A tryptophan on a helix, with acidic and amide side chains for neighbours, marked our site on this bacterial tetratricopeptide repeat protein. The binder was an antibody Fv. Every structure and outcome you will meet was computed, and none came from an assay.

Here is the target: MAGQMDEAIKLYQQSIEIFPTAEAHTFLGWAYSFKGRLEDAIAECQKAIEVDPDFGNPYNDIGAYLIELGQYDEALPWLEQATQAKRYDAYFYAHYNMGRVWEQKGNWMRALSCYQEAYRLNPDYTLAERAMIRVRAKLN

And here is the starting antibody: VH: QVQLQQSGPELVRPGVSVKISCKGSGYTFTLYDIHWVKQSHAESLEWIGVIITKSGKTNYNQKFKDKATMTVDISSSTAYLELARLTSEDSAIYYCARSPLGAYFLDYWGQGTLVTVSS VL: DIVMTQTPKFLLVSAGDKVTITCKASQSISNKLTWYQQKPGQSPKLLIYYASSQFAGVPDRFTGSGYGTDFTFTISTVQAEDLAVYFCQQALELPLTFGGGTKVEIK

Computed backbone of the complex, before any changes:
Amino acid sequence: MAGQMDEAIKLYQQSIEIFPTAEAHTFLGWAYSFKGRLEDAIAECQKAIEVDPDFGNPYNDIGAYLIELGQYDEALPWLEQATQAKRYDAYFYAHYNMGRVWEQKGNWMRALSCYQEAYRLNPDYTLAERAMIRVRAKLN
Amino acid sequence: QVQLQQSGPELVRPGVSVKISCKGSGYTFTLYDIHWVKQSHAESLEWIGVIITKSGKTNYNQKFKDKATMTVDISSSTAYLELARLTSEDSAIYYCARSPLGAYFLDYWGQGTLVTVSS
Amino acid sequence: DIVMTQTPKFLLVSAGDKVTITCKASQSISNKLTWYQQKPGQSPKLLIYYASSQFAGVPDRFTGSGYGTDFTFTISTVQAEDLAVYFCQQALELPLTFGGGTKVEIK
């Protein structure tokens, strides 16, 4: 796993040298995050946004990495940008991550609303389904 | 926590220039762009421009392009606004404010710098 | 440039009243509308972004709605500490433009 990730990093760095894409920078960010290099992961997301500001994935990923760094208030505007992005096929991740922020802050109503939206967008997303059940229990 | 600290008030004569600083702390400076906003009256906010902190590239409101110069020093996490050839019309409070990269809402603002141009 | 027309310019209300402020854009800005609060002697503070998204730490009594050209900001139960000037701002395109502000005073 870790050796495969080092090889993936090298391959994406080479790909970016030839032709930088927002997707390649975003994937390089994921690879850094798997190694615990969250600041490097965020830096690659910045480069992805510079290449294509309409691509939603890096906005969601910055939000998720800020959550991992314990910077919950800072994460929300990034996640909201992901929900508004013109080119994104996984909006449910952004709504789920917004739910995580509100749950951490103890706002069960807003957390539930976010998790419900994530589930509505992707009913197969089991993390959102489990989160809805968990938060509903706190409300009833 | 997130803070934009601006330099202190300026009292100057017409015709001189001033340079206002804005130091960001408590966040990753290059994830956010710095905007400058002029407040002439309690109910009058005007956007001066934005500087992209990572690249130093600027976009100015046409009204201010011959008046204002924005720069940034990443190593000190500080943005600057220089106002040239001041007149009484330039007397105002000047704010820096940040936006996330790719967005145009201003989430945190500096405390403001009062510029007074006396005759 | 996108012109933002904010109404009313002044409100004098009692604590506990509902405050409603409207903002109209000269062309569609989708949901890219922002609301700020500026208390006397302070800098503006972000309250609402993207028409209805509440910024961190903002009390629940502050809400926003709207899409396109017509936007509404509401304080459900105004408190004495809400004495301020409120501004809307379009966040769709440069140059950024602000409404003319609404001064809210408490009896």
């Amino acid at each position: 796993m870790a050796g495969q990730m080092d090889e993936a990093i090298k391959l994406y760095q080479q790909s970016i040298e030839i032709f930088p894409t927002a997707e390649a920078h975003t994937f390089l960010g994921w690879a850094y995050s798997f190694k615990g290099r969250l600041e490097d992961a965020i830096a690659e997301c910045q480069k992805a946004i510079e290449v294509d500001p309409d691509f939603g994935n890096p906005y969601n990923d910055i939000g998720a990495y800020l959550i991992e760094l314990g910077q919950y208030d800072e994460a929300l505007p990034w996640l909201e940008q992901a929900t508004q992005a013109k080119r994104y096929d996984a909006y449910f991740y952004a709504h789920y991550n917004m739910g995580r922020v509100w749950e951490q802050k103890g706002n069960w109503m807003r957390a539930l609303s976010c998790y419900q939206e994530a589930y509505r967008l992707n009913p197969d997303y089991t993390l959102a389904e489990r989160a809805m059940i968990r938060v509903r229990a706190k409300l009833n | 926590q997130v803070q934009l600290q601006q330099s202190g008030p300026e009292l100057v004569r017409p015709g001189v220039s001033v340079k206002i600083s804005c130091k960001g702390s408590g966040y990753t400076f290059t994830l956010y762009d710095i905007h400058w906003v002029k407040q002439s009256h309690a109910e009058s906010l005007e956007w001066i421009g934005v500087i992209i902190t990572k690249s130093g590239k600027t976009n100015y409101n046409q009204k201010f392009k011959d008046k204002a110069t924005m720069t940034v020093d990443i190593s000190s996490s500080t943005a600057y606004l220089e106002l040239a050839r001041l007149t009484s019309e330039d007397s105002a409070i000047y704010y820096c404010a940040r936006s996330p990269l790719g967005a145009y809402f201003l989430d945190y603002w500096g405390q403001g710098t009062l510029v007074t141009v006396s005759s | 440039d996108i012109v933002m027309t904010q109404t009313p310019k002044f409100l004098l209300v009692s604590a506990g009243d509902k405050v409603t402020i409207t903002c109209k854009a000269s062309q569609s800005i989708s949901n890219k509308l922002t609301w700020y609060q500026q208390k006397p002697g302070q800098s503006p503070k972000l309250l609402i972004y993207y028409a209805s998204s509440q910024f961190a730490g903002v009390p629940d009594r502050f809400t926003g709605s709207g899409y396109g050209t017509d936007f509404t900001f509401t304080i459900s139960t105004v408190q004495a500490e809400d004495l301020a000037v409120y501004f809307c701002q379009q966040a769709l395109e440069l140059p950024l433009t602000f409404g003319g502000g609404t001064k809210v005073e408490i009896k």

Numbering runs sequentially along each chain. H: and L: mark the antibody's heavy and light chains, and unprefixed residues are the target's. At the outset, heavy-chain loops gathered around that tryptophan, Trp78, while the light chain lay along Pro77, Glu80 and Gln84.

We began with H:Thr28Phe in CDR-H1, where the threonine had no lasting contact with the target. This swap was predicted to improve binding greatly, and it became the current lead. The ring settled against Glu39, Ile42, Leu66 and Leu69, likely covering a greasy patch that threonine could not reach. Nearby, Glu74 gained a hydrogen bond from H:Tyr32 and a salt bridge from H:Arg98.

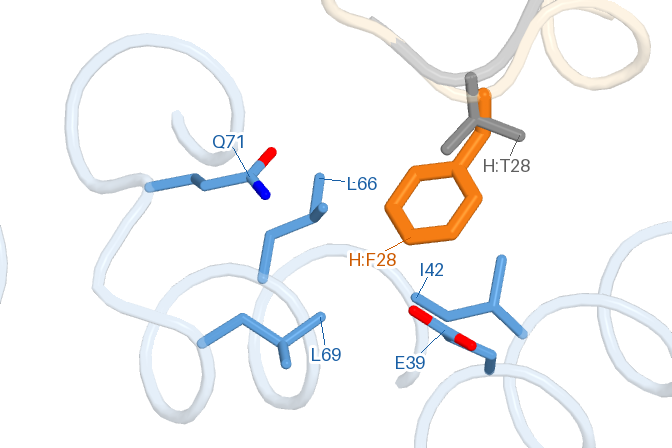
H:Thr28Phe with Glu39, Ile42, Leu66 and Leu69, showing the old side chain in gray, the new in orange and target residues in blue. Dashes in these pictures mark polar contacts in a single prediction; the discussion ignores those that don't recur across predictions.

Next we looked at H:Leu101Pro in CDR-H3, where leucine rested on Gln46, Ile49 and Trp78. The predicted call was sharply reduced binding. No reliable pose emerged. Proline shortens the side chain and constrains the backbone, so the loop may have lost its fit.

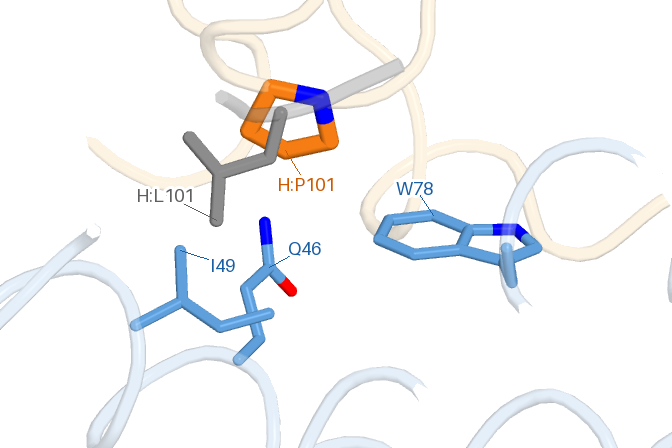
H:Leu101Pro with Gln46, Ile49 and Trp78.

Then came H:Leu31Phe + H:Gly102Arg. The CDR-H1 leucine nestled among Ile42, Gln46, Ile62 and Trp78, while the CDR-H3 glycine grazed Tyr59 and Gln81. The predicted interaction suffered badly, and the antibody could not be placed with confidence. Both swaps added bulk, so either might have caused crowding.

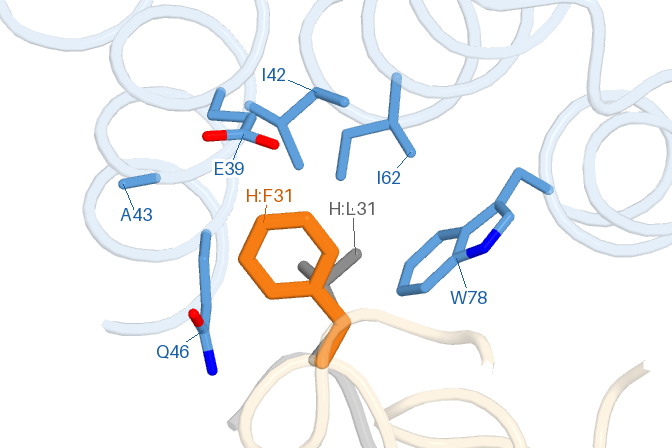
H:Leu31Phe with Ile42, Gln46, Ile62 and Trp78.

In H:Phe28Arg + H:Lys54Asn, we replaced the ring on the greasy patch and a CDR-H2 lysine that, in the current lead, only skimmed Gln46, Lys47 and Glu50. The pair made little difference to predicted binding and was not kept. Arginine still touched Ile42, formed a salt bridge with Glu39 and hydrogen-bonded to Gln71. Asparagine bonded to Glu50, while H:Thr30 lost its backbone bond to Gln46. New polar contacts may have offset the lost ones.

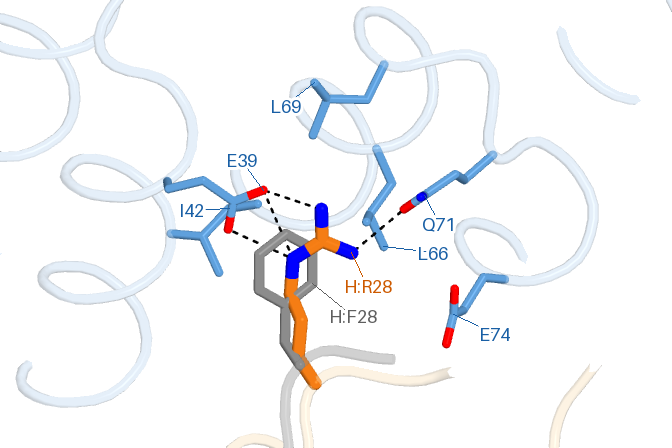
H:Phe28Arg with Glu39, Ile42, Leu66, Leu69 and Gln71.

We turned to L:Asn31Arg in CDR-L1, where asparagine hydrogen-bonded to Gln84. The prediction was essentially unchanged binding, so the lead stood. Arginine made that bond too and leaned on Gln84, its extra length apparently adding little.

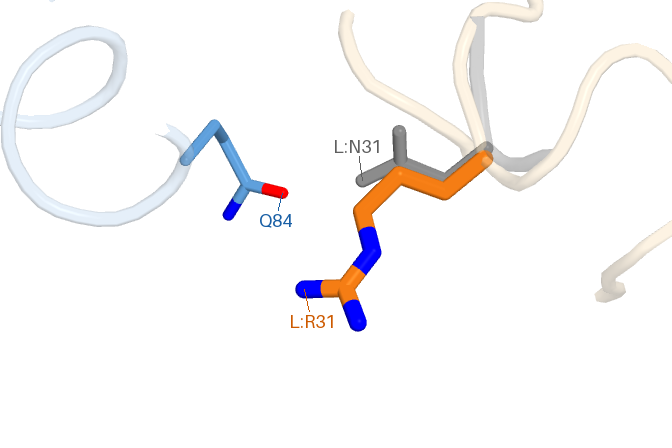
L:Asn31Arg with Gln84.

H:Lys54Asn + L:Tyr50Leu changed the loosely engaged lysine and a CDR-L2 tyrosine lying across Glu80, Gln81 and Gln84. The modelled interaction was largely unaffected, and we kept neither swap. Asparagine again reached Glu50, and leucine retained only Glu80. Perhaps a nonpolar side chain sufficed there, or the new bond masked a loss.

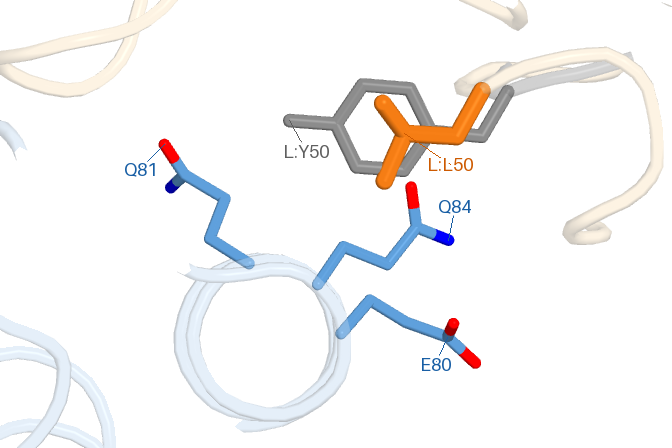
L:Tyr50Leu with Glu80, Gln81 and Gln84.

The next step was H:Tyr32Leu + L:Ser53Pro. The CDR-H1 tyrosine lay against Trp78 and hydrogen-bonded to it and to Glu74, while the CDR-L2 serine touched and bonded to Glu80. Together the swaps were predicted to impair binding severely, leaving no trustworthy pose. Each removed a bonding hydroxyl, so either could have been responsible.

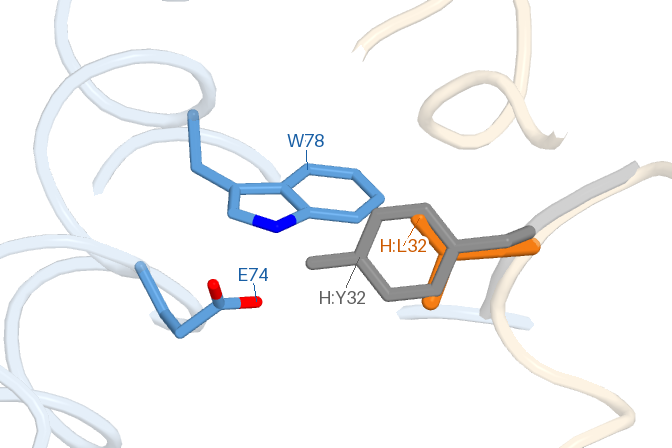
H:Tyr32Leu, overlaid on the earlier pose, with Glu74 and Trp78.

We then examined H:Leu101Phe + L:Tyr50Glu, replacing the leucine beside Ile49 and Trp78 and the tyrosine over Glu80, Gln81 and Gln84. The computed verdict was much weaker binding, with no dependable placement. The ring may have been too bulky, or the new glutamate may have been repelled by Glu80.

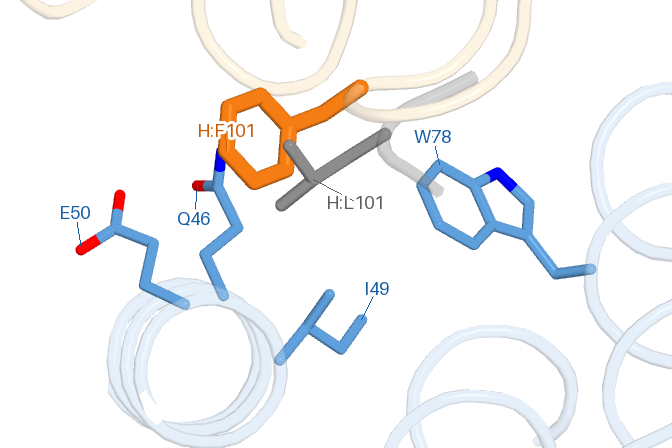
H:Leu101Phe with Gln46, Ile49, Glu50 and Trp78.

H:Lys54Arg + L:Tyr49Val altered the lysine near Glu50 and a framework tyrosine covering Pro77 and Glu80. The predicted interaction deteriorated markedly. Arginine touched Glu50 but also brought its positive charge close to Lys47. Valine scarcely reached Glu80, and L:Tyr50 lost Gln81, although L:Phe55 met Pro77. Repulsion and lost coverage were both plausible causes.

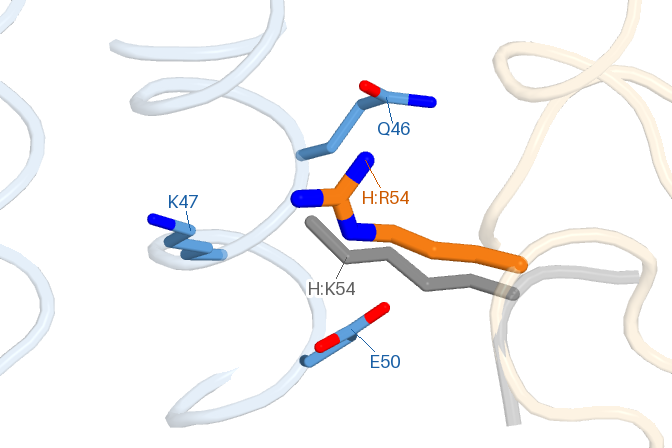
H:Lys54Arg with Gln46, Lys47 and Glu50.

In H:Asp33Ser + L:Ser53Thr, the CDR-H1 aspartate had no steady partner, and the serine was the one bonded to Glu80. This pair was predicted to improve binding and became the current lead. H:Ser33 found no partner either, L:Thr53 preserved the Glu80 contacts, and H:Leu101 slipped off Ile49 and Trp78. The contacts did not explain the gain, though shedding a negative charge near an acidic surface might have helped.

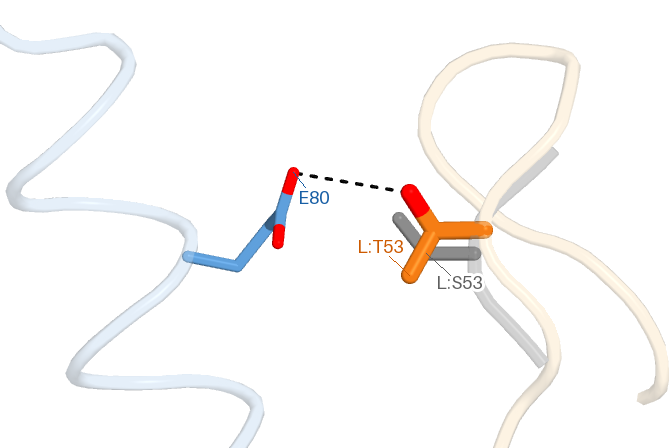
L:Ser53Thr with Glu80.

On that background we tried L:Tyr50Lys, with the tyrosine now resting on Glu80 and Gln84. The predicted call was a steep drop in binding. Lysine touched both and even formed a salt bridge with Glu80, but the bonds from L:Asn31 to Gln84 and L:Thr53 to Glu80 disappeared. The new charge pair seemingly came at its neighbours' expense.

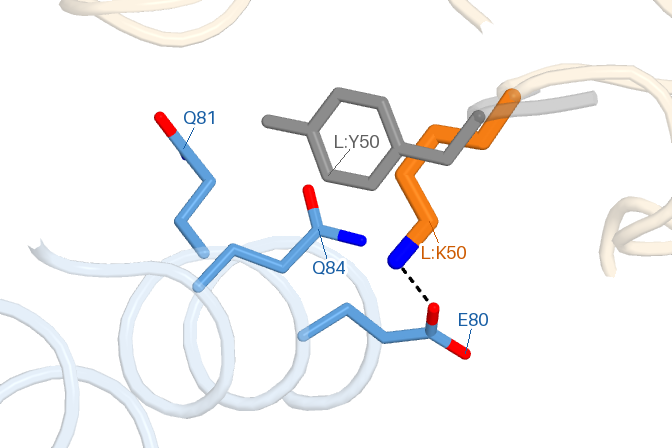
L:Tyr50Lys with Glu80, Gln81 and Gln84.

L:Tyr50Asn replaced the same ring over Glu80 and Gln84. The modelled interaction suffered, though less severely than with lysine. Asparagine hardly reached either residue. Given the earlier leucine variant, this position appeared to prefer uncharged, largely nonpolar bulk.

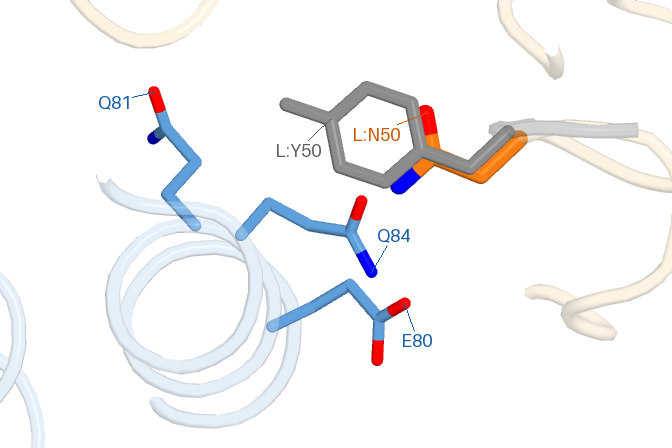
L:Tyr50Asn with Glu80, Gln81 and Gln84.

H:Tyr32Leu + H:Leu101Val changed the tyrosine bonded to Glu74 and Trp78, plus the leucine that now leaned only on Gln46. The pair was predicted to weaken binding drastically, and no convincing pose was found. Lost hydrogen bonds or a poorer CDR-H3 fit could each have accounted for it.

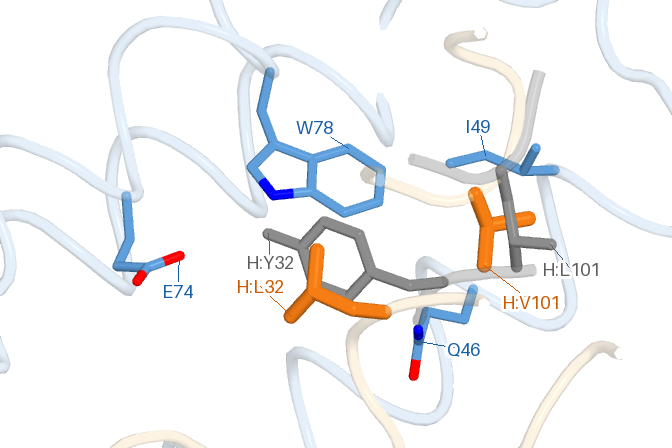
H:Tyr32Leu + H:Leu101Val with Gln46, Ile49, Glu74 and Trp78.

We moved on to H:Thr30Ile + H:Lys54Thr. The CDR-H1 threonine hydrogen-bonded to Gln46, while the lysine still only brushed Gln46, Lys47 and Glu50. The prediction was enhanced binding, making this the current lead. Isoleucine sat against Ala43, and H:Thr54 bonded to both Gln46 and Glu50. L:Lys32 gained a bond to Gln84, while H:Leu31 left Gln46. The swaps may have been complementary, one adding nonpolar contact as the other took over Gln46.

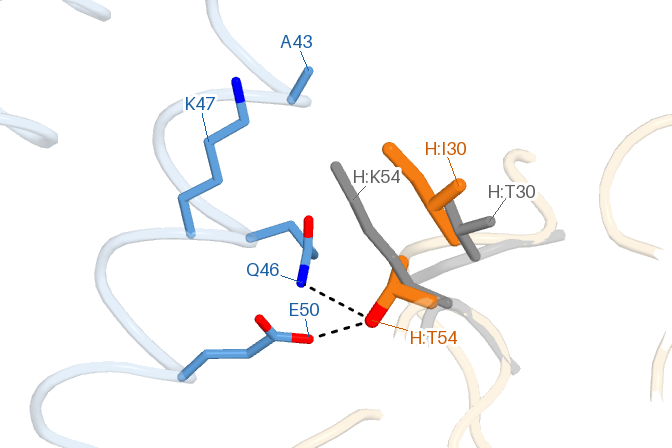
H:Thr30Ile + H:Lys54Thr with Ala43, Gln46, Lys47 and Glu50.

With H:Arg98Asn, we replaced the CDR-H3 arginine that formed a salt bridge with Glu74. The predicted interaction suffered heavily, and the pose became uncertain. Short, neutral asparagine presumably could not supply that anchor, although the arginine might also have supported the loop's shape.

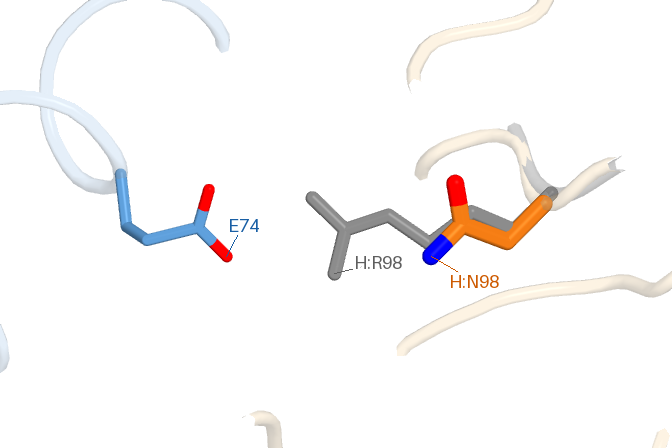
H:Arg98Asn, overlaid on the earlier pose, with Glu74.

The best design overall therefore carried H:Thr28Phe + H:Thr30Ile + H:Asp33Ser + H:Lys54Thr + L:Ser53Thr. It had a confidently modelled interface and was predicted to bind far better than the start.

Here is its sequence: VH: QVQLQQSGPELVRPGVSVKISCKGSGYFFILYSIHWVKQSHAESLEWIGVIITTSGKTNYNQKFKDKATMTVDISSSTAYLELARLTSEDSAIYYCARSPLGAYFLDYWGQGTLVTVSS VL: DIVMTQTPKFLLVSAGDKVTITCKASQSISNKLTWYQQKPGQSPKLLIYYASTQFAGVPDRFTGSGYGTDFTFTISTVQAEDLAVYFCQQALELPLTFGGGTKVEIK

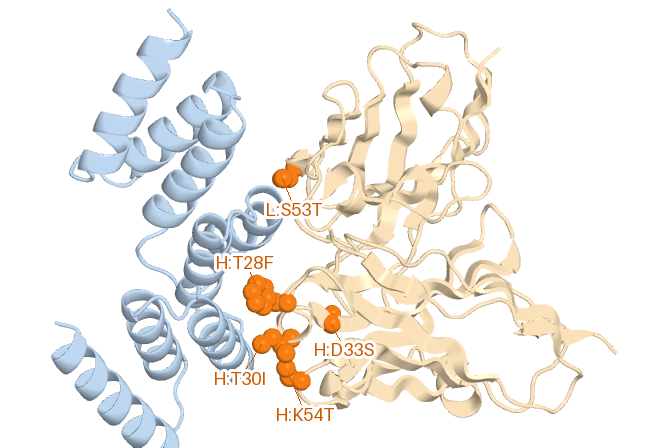
The final complex, with the target pale blue, the binder pale orange and changed side chains as orange spheres.

So what did this target want? The predictions favored a large side chain at H:28 reaching Ile42, with phenylalanine the clearest gain, and arginine at H:98 for Glu74. They favored keeping H:Leu101, along with H:Leu31 and H:Tyr32 around Trp78, although those last two were only changed in pairs. Nonpolar H:Ile30 by Ala43 did well together with small, polar H:Thr54 by Gln46 and Glu50.

On the light chain, they favored tyrosines at L:49 and L:50 over Pro77, Glu80 and Gln84, a hydroxyl at L:53 for Glu80, and a hydrogen-bonding group at L:31 for Gln84. They argued against proline at H:101 and charged or small polar residues at L:50, and more tentatively against extra bulk near Trp78 or arginine beside Lys47.